Researcher: The target is bL27, a protein of the bacterial large ribosomal subunit, and the binder is a nanobody.

Target sequence: MLLQLQIQLFASKKGAGSTRNGRDSHSKRLGAKLSDGQFAKAGAIIYRQRGTKIHPGFNVGRGGDDTLFAKMSGIIKFEKKHGRKKVSVYLQ

Starting nanobody: EVQLVESGGGLVQTGDSLRLSCAASGSISSFDPMAWFRQAPGKQRELVARVSDRGYTDYADFAKVRFTISRDTAKQTVYLQMSSLRPEDTAVYYCAVFEDADSYWGQGTQVTVSS

In silico complex, binder last:
């Protein structure tokens, strides 16, 4: 009861959402934005990185800022081969 | 909530040029990438061009020579300049903005290139 009402401090997150007031004036946070097995919509950001920790595989593009994004909609698969990581998008 | 409105499509002849515009209403981060996609009948939606938060551009192979994406961050608008249009460029062209895994899409603008 109190939890539901006063968690509304954070439920007004529609306005205070993620609550990182400087995120629009700073770089986006790095790391995975979608997980293995999730469906990616075309264009969706899969992984933000500096440099190429993870390489683009099938149907994945690497932007000039090293961000990995889906070229087509499909299922995400992270793979590791001989110490090298990649992520692909496979059509269903 | 973001709404995207494309404009500039139409019927043109082979060899013509067109400039598409896409204006966003509502708040978007200037750091969120914007892109143009296209979908021809019976095909999947495919990337045409993308501009990232630092002005880097990325193009599909078919677009690298003939198309140019640009962004006016102050106006929250992205443009696609298309040159040397061919019948195979006929498609609905969609504008999109990407907030990580989330995406917001316009309704599309038809481009038809006759021979």
């Amino acid at each position: 009861m109190l939890l539901q009402l006063q968690i509304q401090l954070f439920a007004s997150k529609k306005g205070a959402g993620s609550t990182r007031n400087g995120r629009d004036s700073h770089s986006k946070r790095l790391g995975a934005k979608l997980s293995d097995g999730q469906f990616a919509k075309a264009g969706a950001i899969i992984y933000r990185q500096r440099g190429t920790k993870i390489h683009p595989g099938f149907n994945v593009g690497r932007g000039g800022d090293d961000t990995l994004f889906a070229k087509m909609s499909g299922i995400i698969k992270f793979e590791k081969k001989h110490g090298r990581k990649k992520v692909s998008v496979y059509l269903q | 909530e973001v709404q995207l409105v494309e404009s500039g499509g139409g019927l043109v002849q082979t060899g013509d040029s067109l400039r598409l515009s896409c204006a966003a209403s509502g708040s978007i981060s200037s750091f969120d990438p914007m892109a143009w996609f296209r979908q021809a009948p019976g095909k999947q939606r495919e990337l045409v061009a993308r501009v990232s938060d630092r002005g880097y551009t990325d193009y599909a192979d078919f677009a690298k020579v003939r198309f140019t994406i640009s962004r006016d961050t102050a106006k929250q608008t992205v443009y696609l300049q298309m040159s040397s249009l061919r019948p195979e460029d006929t498609a609905v062209y969609y504008c999109a903005v990407f907030e990580d895994a989330d995406s917001y899409w316009g309704q599309g603008t038809q481009v038809t290139v006759s021979s």

What is the site like?

Modeller: It spans strands and loops, with nonpolar L34, I45, F69 and M72, basic K33 and R48, and a glycine-rich stretch from G61 to G64. Numbering is sequential along each chain, not an antibody scheme. All structures and binding outcomes here are computed, and none has been measured.

Researcher: The binder's S52, in CDR2, has no steady target contact. Would S52->T disrupt binding?

Modeller: No, it is predicted to enhance binding, and becomes the baseline. The pose shifts and T52 grazes the target's D65, too little contact to explain the gain.

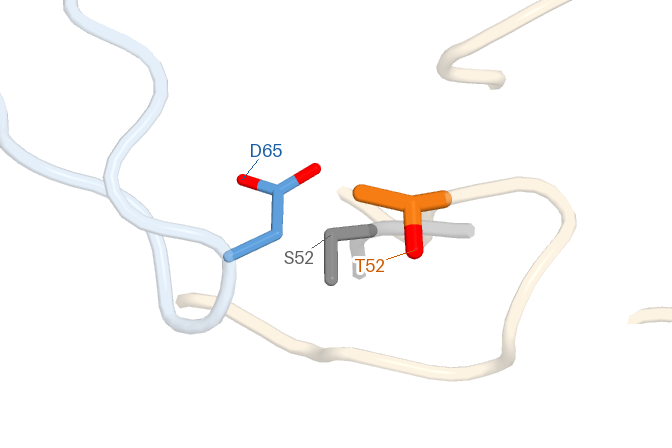
S52->T near target D65, with the old side chain gray, the new one orange and target residues blue. Throughout, dashed lines are the polar contacts of just the one model drawn; only those that persist from model to model count as bonds in the text.

Researcher: The binder's P33, in CDR1, rests on target I45, while D58, in CDR2, brushes target R62, G63 and G64. Is binding worse or better with P33->A + D58->Y?

Modeller: Far worse in the prediction, with no reliable pose. Either mutation could be responsible, so the baseline stays.

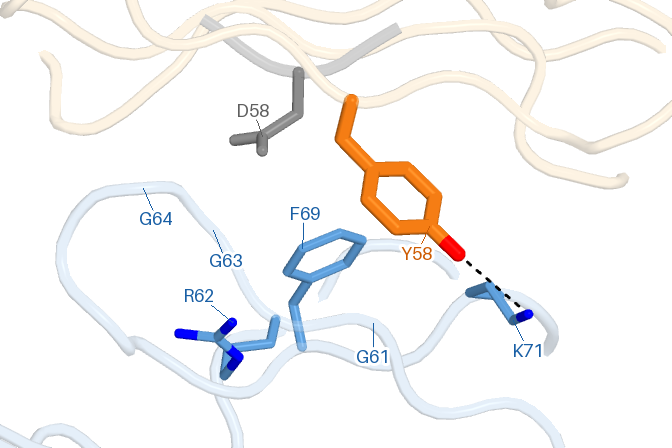
D58->Y with target G61 to G64, F69 and K71.

Researcher: Take those same positions, plus CDR1's S30, which has no steady contact. Is S30->G + P33->A + D58->N predicted to bind more strongly?

Modeller: Yes, it appears to, and all three are carried forward. N58 hydrogen-bonds to the target's R62 backbone and packs against F69, while G30 and A33 make no steady contact. The binder's D32 gains target I45 but loses its K28 salt bridge, a backbone hydrogen bond to R48 and a like-charge encounter with D65. Framework Q44 and E46 settle on target M72. No single mutation can take the credit, but A33 is evidently tolerable here.

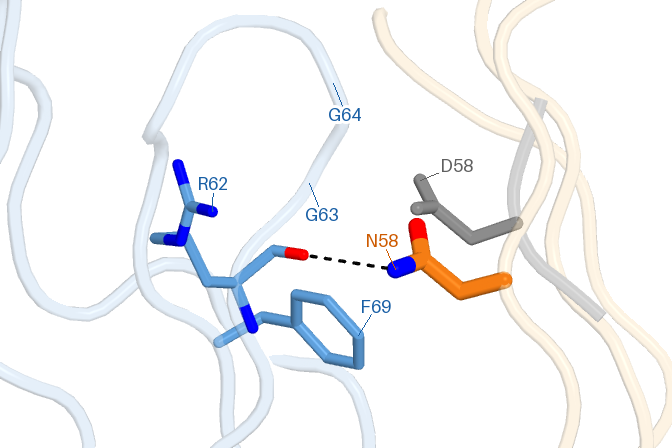
D58->N with target R62, G63, G64 and F69.

Researcher: R50, in CDR2, lies against the target's F69. Following R50->I, how does the binder compare with the baseline?

Modeller: It is predicted to bind far worse, with no dependable pose. Arginine's long, flat-ended, charged side chain suits an aromatic ring, and short, branched isoleucine probably cannot reproduce that fit.

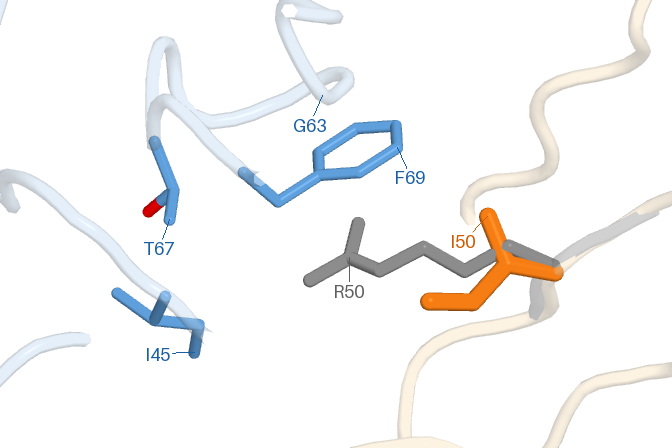
R50->I laid onto the earlier pose, with target I45, G63, T67 and F69.

Researcher: The binder's D32 now touches target I45 and forms a salt bridge with R48. Should I expect D32->N to leave binding intact, or change it?

Modeller: Expect a change for the worse, so D32 stays. N32 still hydrogen-bonds to R48, but the salt bridge and I45 packing are gone. The shapes are so similar that charge is the likely difference.

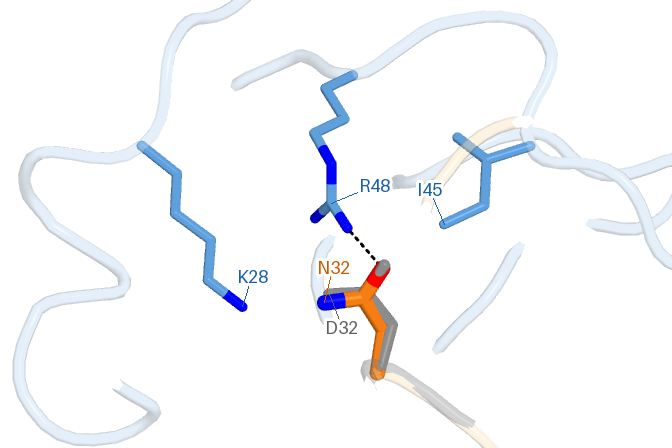
D32->N, the old binder laid onto the new pose, with target K28, I45 and R48.

Researcher: CDR2's R54 has no steady contact, and CDR3's A101 packs against target L34. Would R54->Y + A101->P disrupt binding?

Modeller: Yes, predicted binding is badly disrupted, and no convincing pose emerges. Proline could distort CDR3 beside the binder's D100, though the tyrosine cannot be cleared.

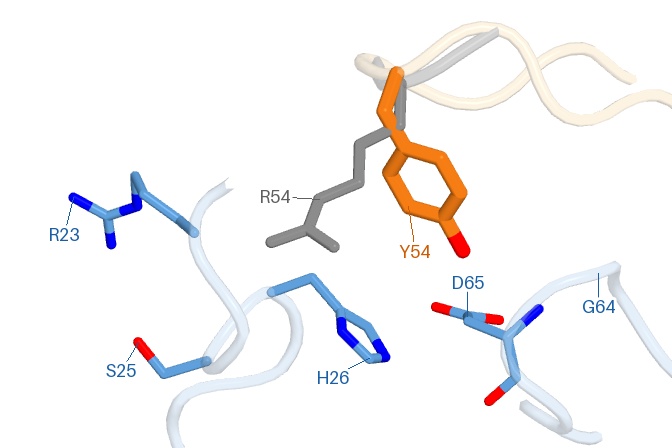
R54->Y laid onto the earlier pose, with target R23, S25, H26, G64 and D65.

Researcher: That D100 packs on target K33, forms a salt bridge with R48 and shares a backbone hydrogen bond with I45. Is binding worse or better with D100->M?

Modeller: Much worse, as modelled, without a trustworthy pose. Methionine puts a longer, neutral chain beside two basic residues, which probably favor a compact acid.

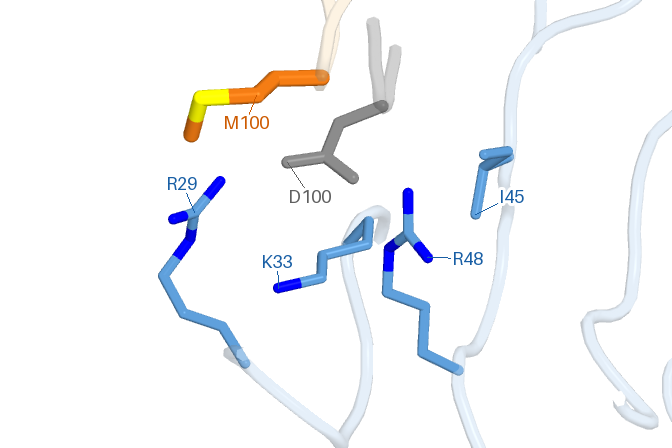
D100->M laid onto the earlier pose, with target R29, K33, I45 and R48.

Researcher: Back to R50 on target F69, together with CDR3's S103, which lacks steady contact. Is R50->K + S103->E predicted to bind more strongly?

Modeller: No, it appears far weaker, with no settled pose. Lysine keeps the charge but lacks the flat guanidinium group. That may matter, although E103 could also be at fault.

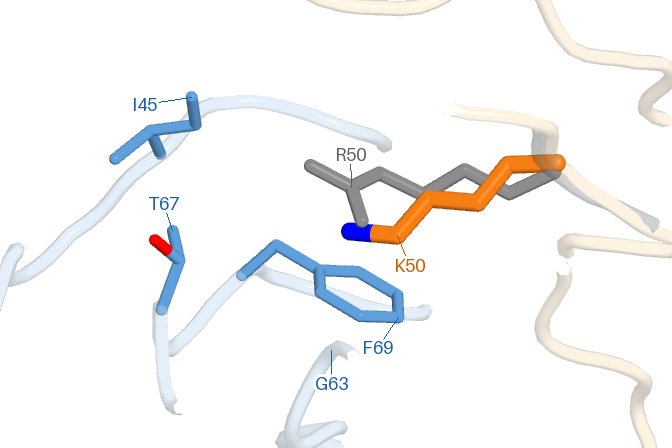
R50->K laid onto the earlier pose, with target I45, G63, T67 and F69.

Researcher: With R50 on target F69 and A101 on target L34, how does R50->I + A101->W compare with the baseline?

Modeller: Predicted binding is far worse, and the pose is uncertain. R50->I does that alone, so we learn only that tryptophan fails to rescue it.

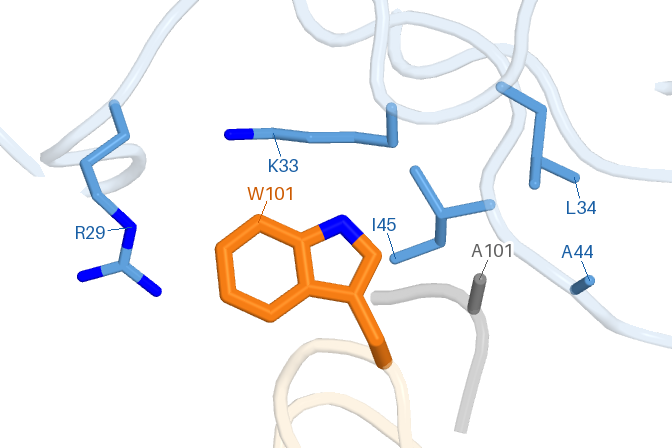
A101->W laid onto the earlier pose, with target R29, K33, L34, A44 and I45.

Researcher: The binder's T52 now has no steady contact, while N58 meets the target's R62 backbone and F69. Should I expect T52->S + N58->F to leave binding intact, or change it?

Modeller: Expect a large change for the better, giving a new baseline. F58 packs against target G61, F69 and K71, and the restored S52 makes no steady contact. The ring plausibly covers this patch better than an amide, though the two mutations are not separated. The earlier tyrosine result might reflect its hydroxyl or its different background.

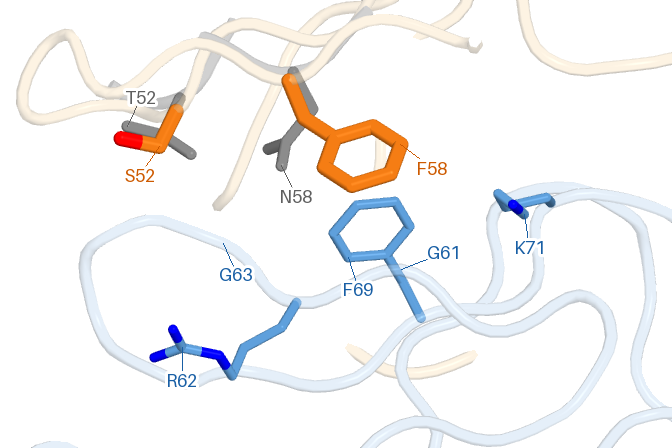
N58->F + T52->S with target G61, R62, G63, F69 and K71.

Researcher: CDR2's Y56 lies on target G64 and D65, and A101 on target L34. Would Y56->F + A101->S disrupt binding?

Modeller: No, predicted binding looks about the same, and the baseline stays. The pose shifts, but both residues keep their partners, suggesting that the hydroxyl at 56 is dispensable and serine fits at 101.

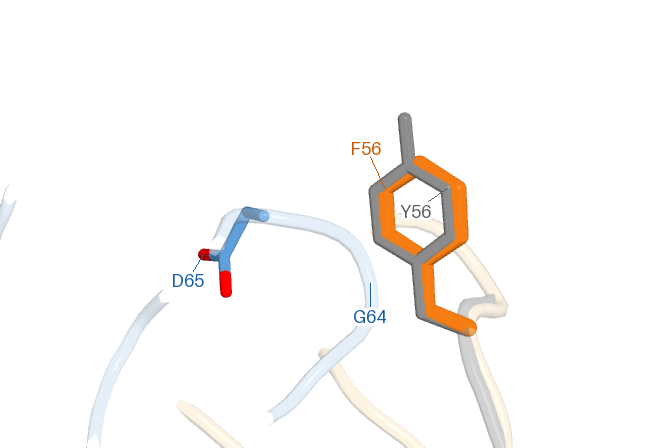
Y56->F with target G64 and D65.

Researcher: In this baseline, D32 meets target I45 and R48, while D100 meets K33 and the I45 backbone. Is binding worse or better with D32->E + D100->W?

Modeller: Far worse by prediction, with no credible pose. Bulky tryptophan is a natural suspect given the methionine result, but glutamate's extra length may also hurt.

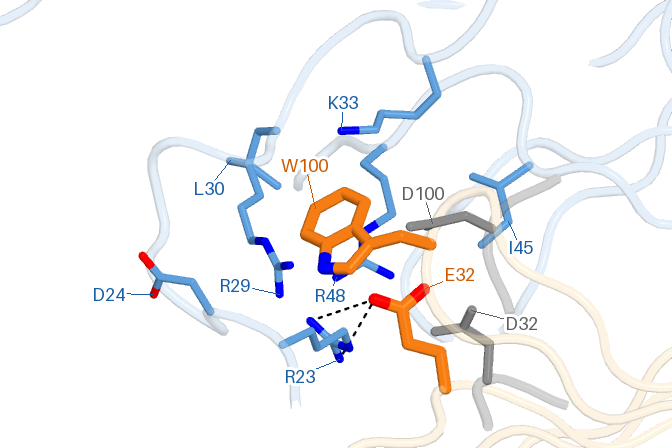
D100->W + D32->E with target R23, D24, R29, L30, K33, I45 and R48.

Researcher: D32 pairs with target R48, and Y56 covers target G64 and D65. Is D32->R + Y56->H predicted to bind more strongly?

Modeller: No, it appears weaker. R32 packs on I45 and R48, but brings like charges together, and H56 keeps only G64. Repulsion and lost packing could both contribute.

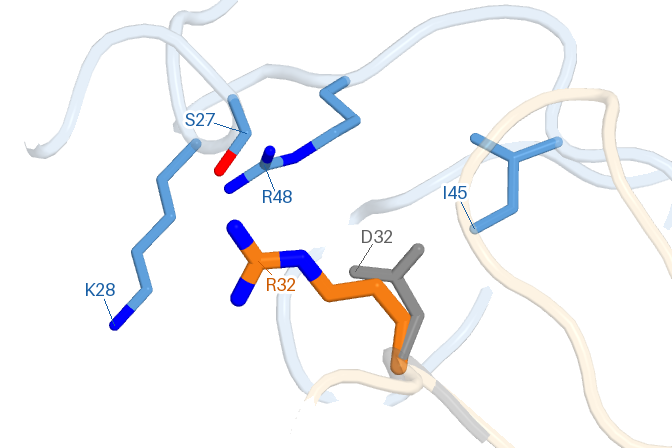
D32->R with target S27, K28, I45 and R48.

Researcher: The binder's D32, R50 and Y56 face target R48, F69 and G64 respectively. Following D32->M + R50->M + Y56->L, how does it compare with the baseline?

Modeller: It is modelled to bind far worse, with no clear pose. A salt bridge, a guanidinium group and an aromatic ring go at once, so the blame cannot be divided.

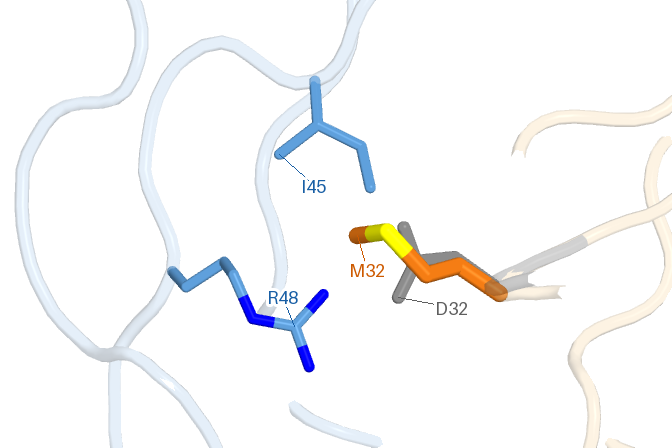
D32->M laid onto the earlier pose, with target I45 and R48.

Researcher: F58 sits on target G61, F69 and K71. In CDR3, F98 packs on target G43, and E99 has no steady contact. Should I expect F58->D + F98->W + E99->L to leave binding intact, or change it?

Modeller: Expect it to become much worse, with no reliable pose. Aspartate likely gives up the ring's packing, and tryptophan may crowd G43.

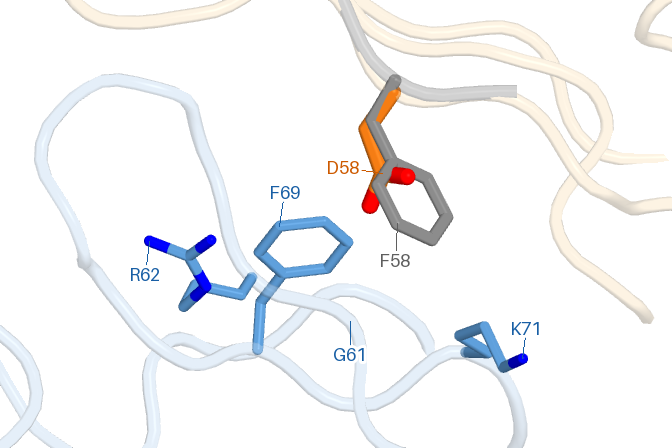
F58->D laid onto the earlier pose, with target G61, R62, F69 and K71.

Researcher: From those same contacts, would just F58->D + F98->W disrupt binding?

Modeller: Yes, severely in the prediction, again without a firm pose. The loss therefore does not require E99->L. Earlier designs find a pose with D58, which casts suspicion on W98 without isolating it.

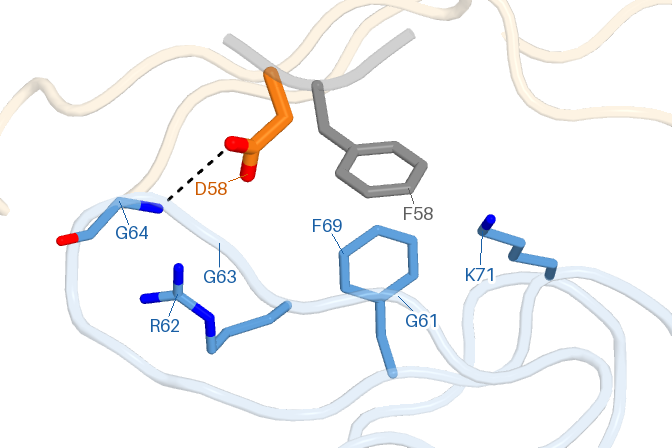
F58->D with target G61 to G64, F69 and K71.

Researcher: A101 rests on target L34. Is binding worse or better with A101->R?

Modeller: Neither; it is predicted to be about unchanged, and the baseline stays. The pose shifts, R101 only skims target K33, and the binder's D100 loses its K33 packing and I45 backbone bond. The contacts do not explain why those losses cost so little.

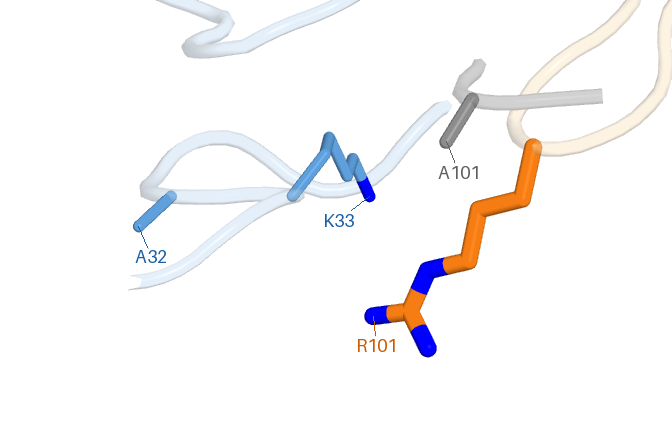
A101->R, the old binder laid onto the new pose, with target A32 and K33.

Researcher: Which design is best overall, and what does this target want?

Modeller: The best carries S30->G + P33->A + D58->F relative to the start. It is predicted to bind far better, with a confident interface.

Final nanobody: EVQLVESGGGLVQTGDSLRLSCAASGSISGFDAMAWFRQAPGKQRELVARVSDRGYTFYADFAKVRFTISRDTAKQTVYLQMSSLRPEDTAVYYCAVFEDADSYWGQGTQVTVSS

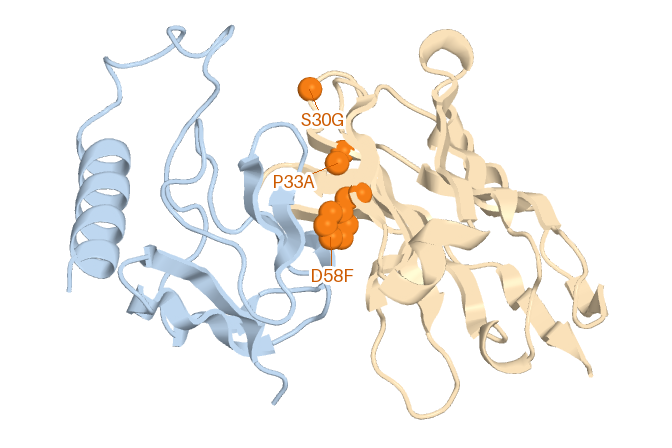
The whole final complex, target pale blue and binder pale orange, with side chains that differ from the start as orange spheres.

Modeller: The predictions favor surrounding the target's F69 with the binder's L47, R50 and F58: an aliphatic chain, arginine and a plain aromatic ring. They favor aspartate at binder position 32, paired with target R48, and at 100, beside target K33 and I45. Tyrosine or phenylalanine suits position 56, over target G64 and D65, while 101 accepts alanine, serine or arginine.

The binder's F37 and F98 cover target G43, Q44 and E46 meet M72, and L47 makes a backbone hydrogen bond with K71, though none of these is mutated alone.

The clearest things to avoid are isoleucine at 50, methionine at 100 and losing the negative charge at 32. Proline at 101 and tryptophan at 98 or 100 are also suspect, but appear only alongside other mutations.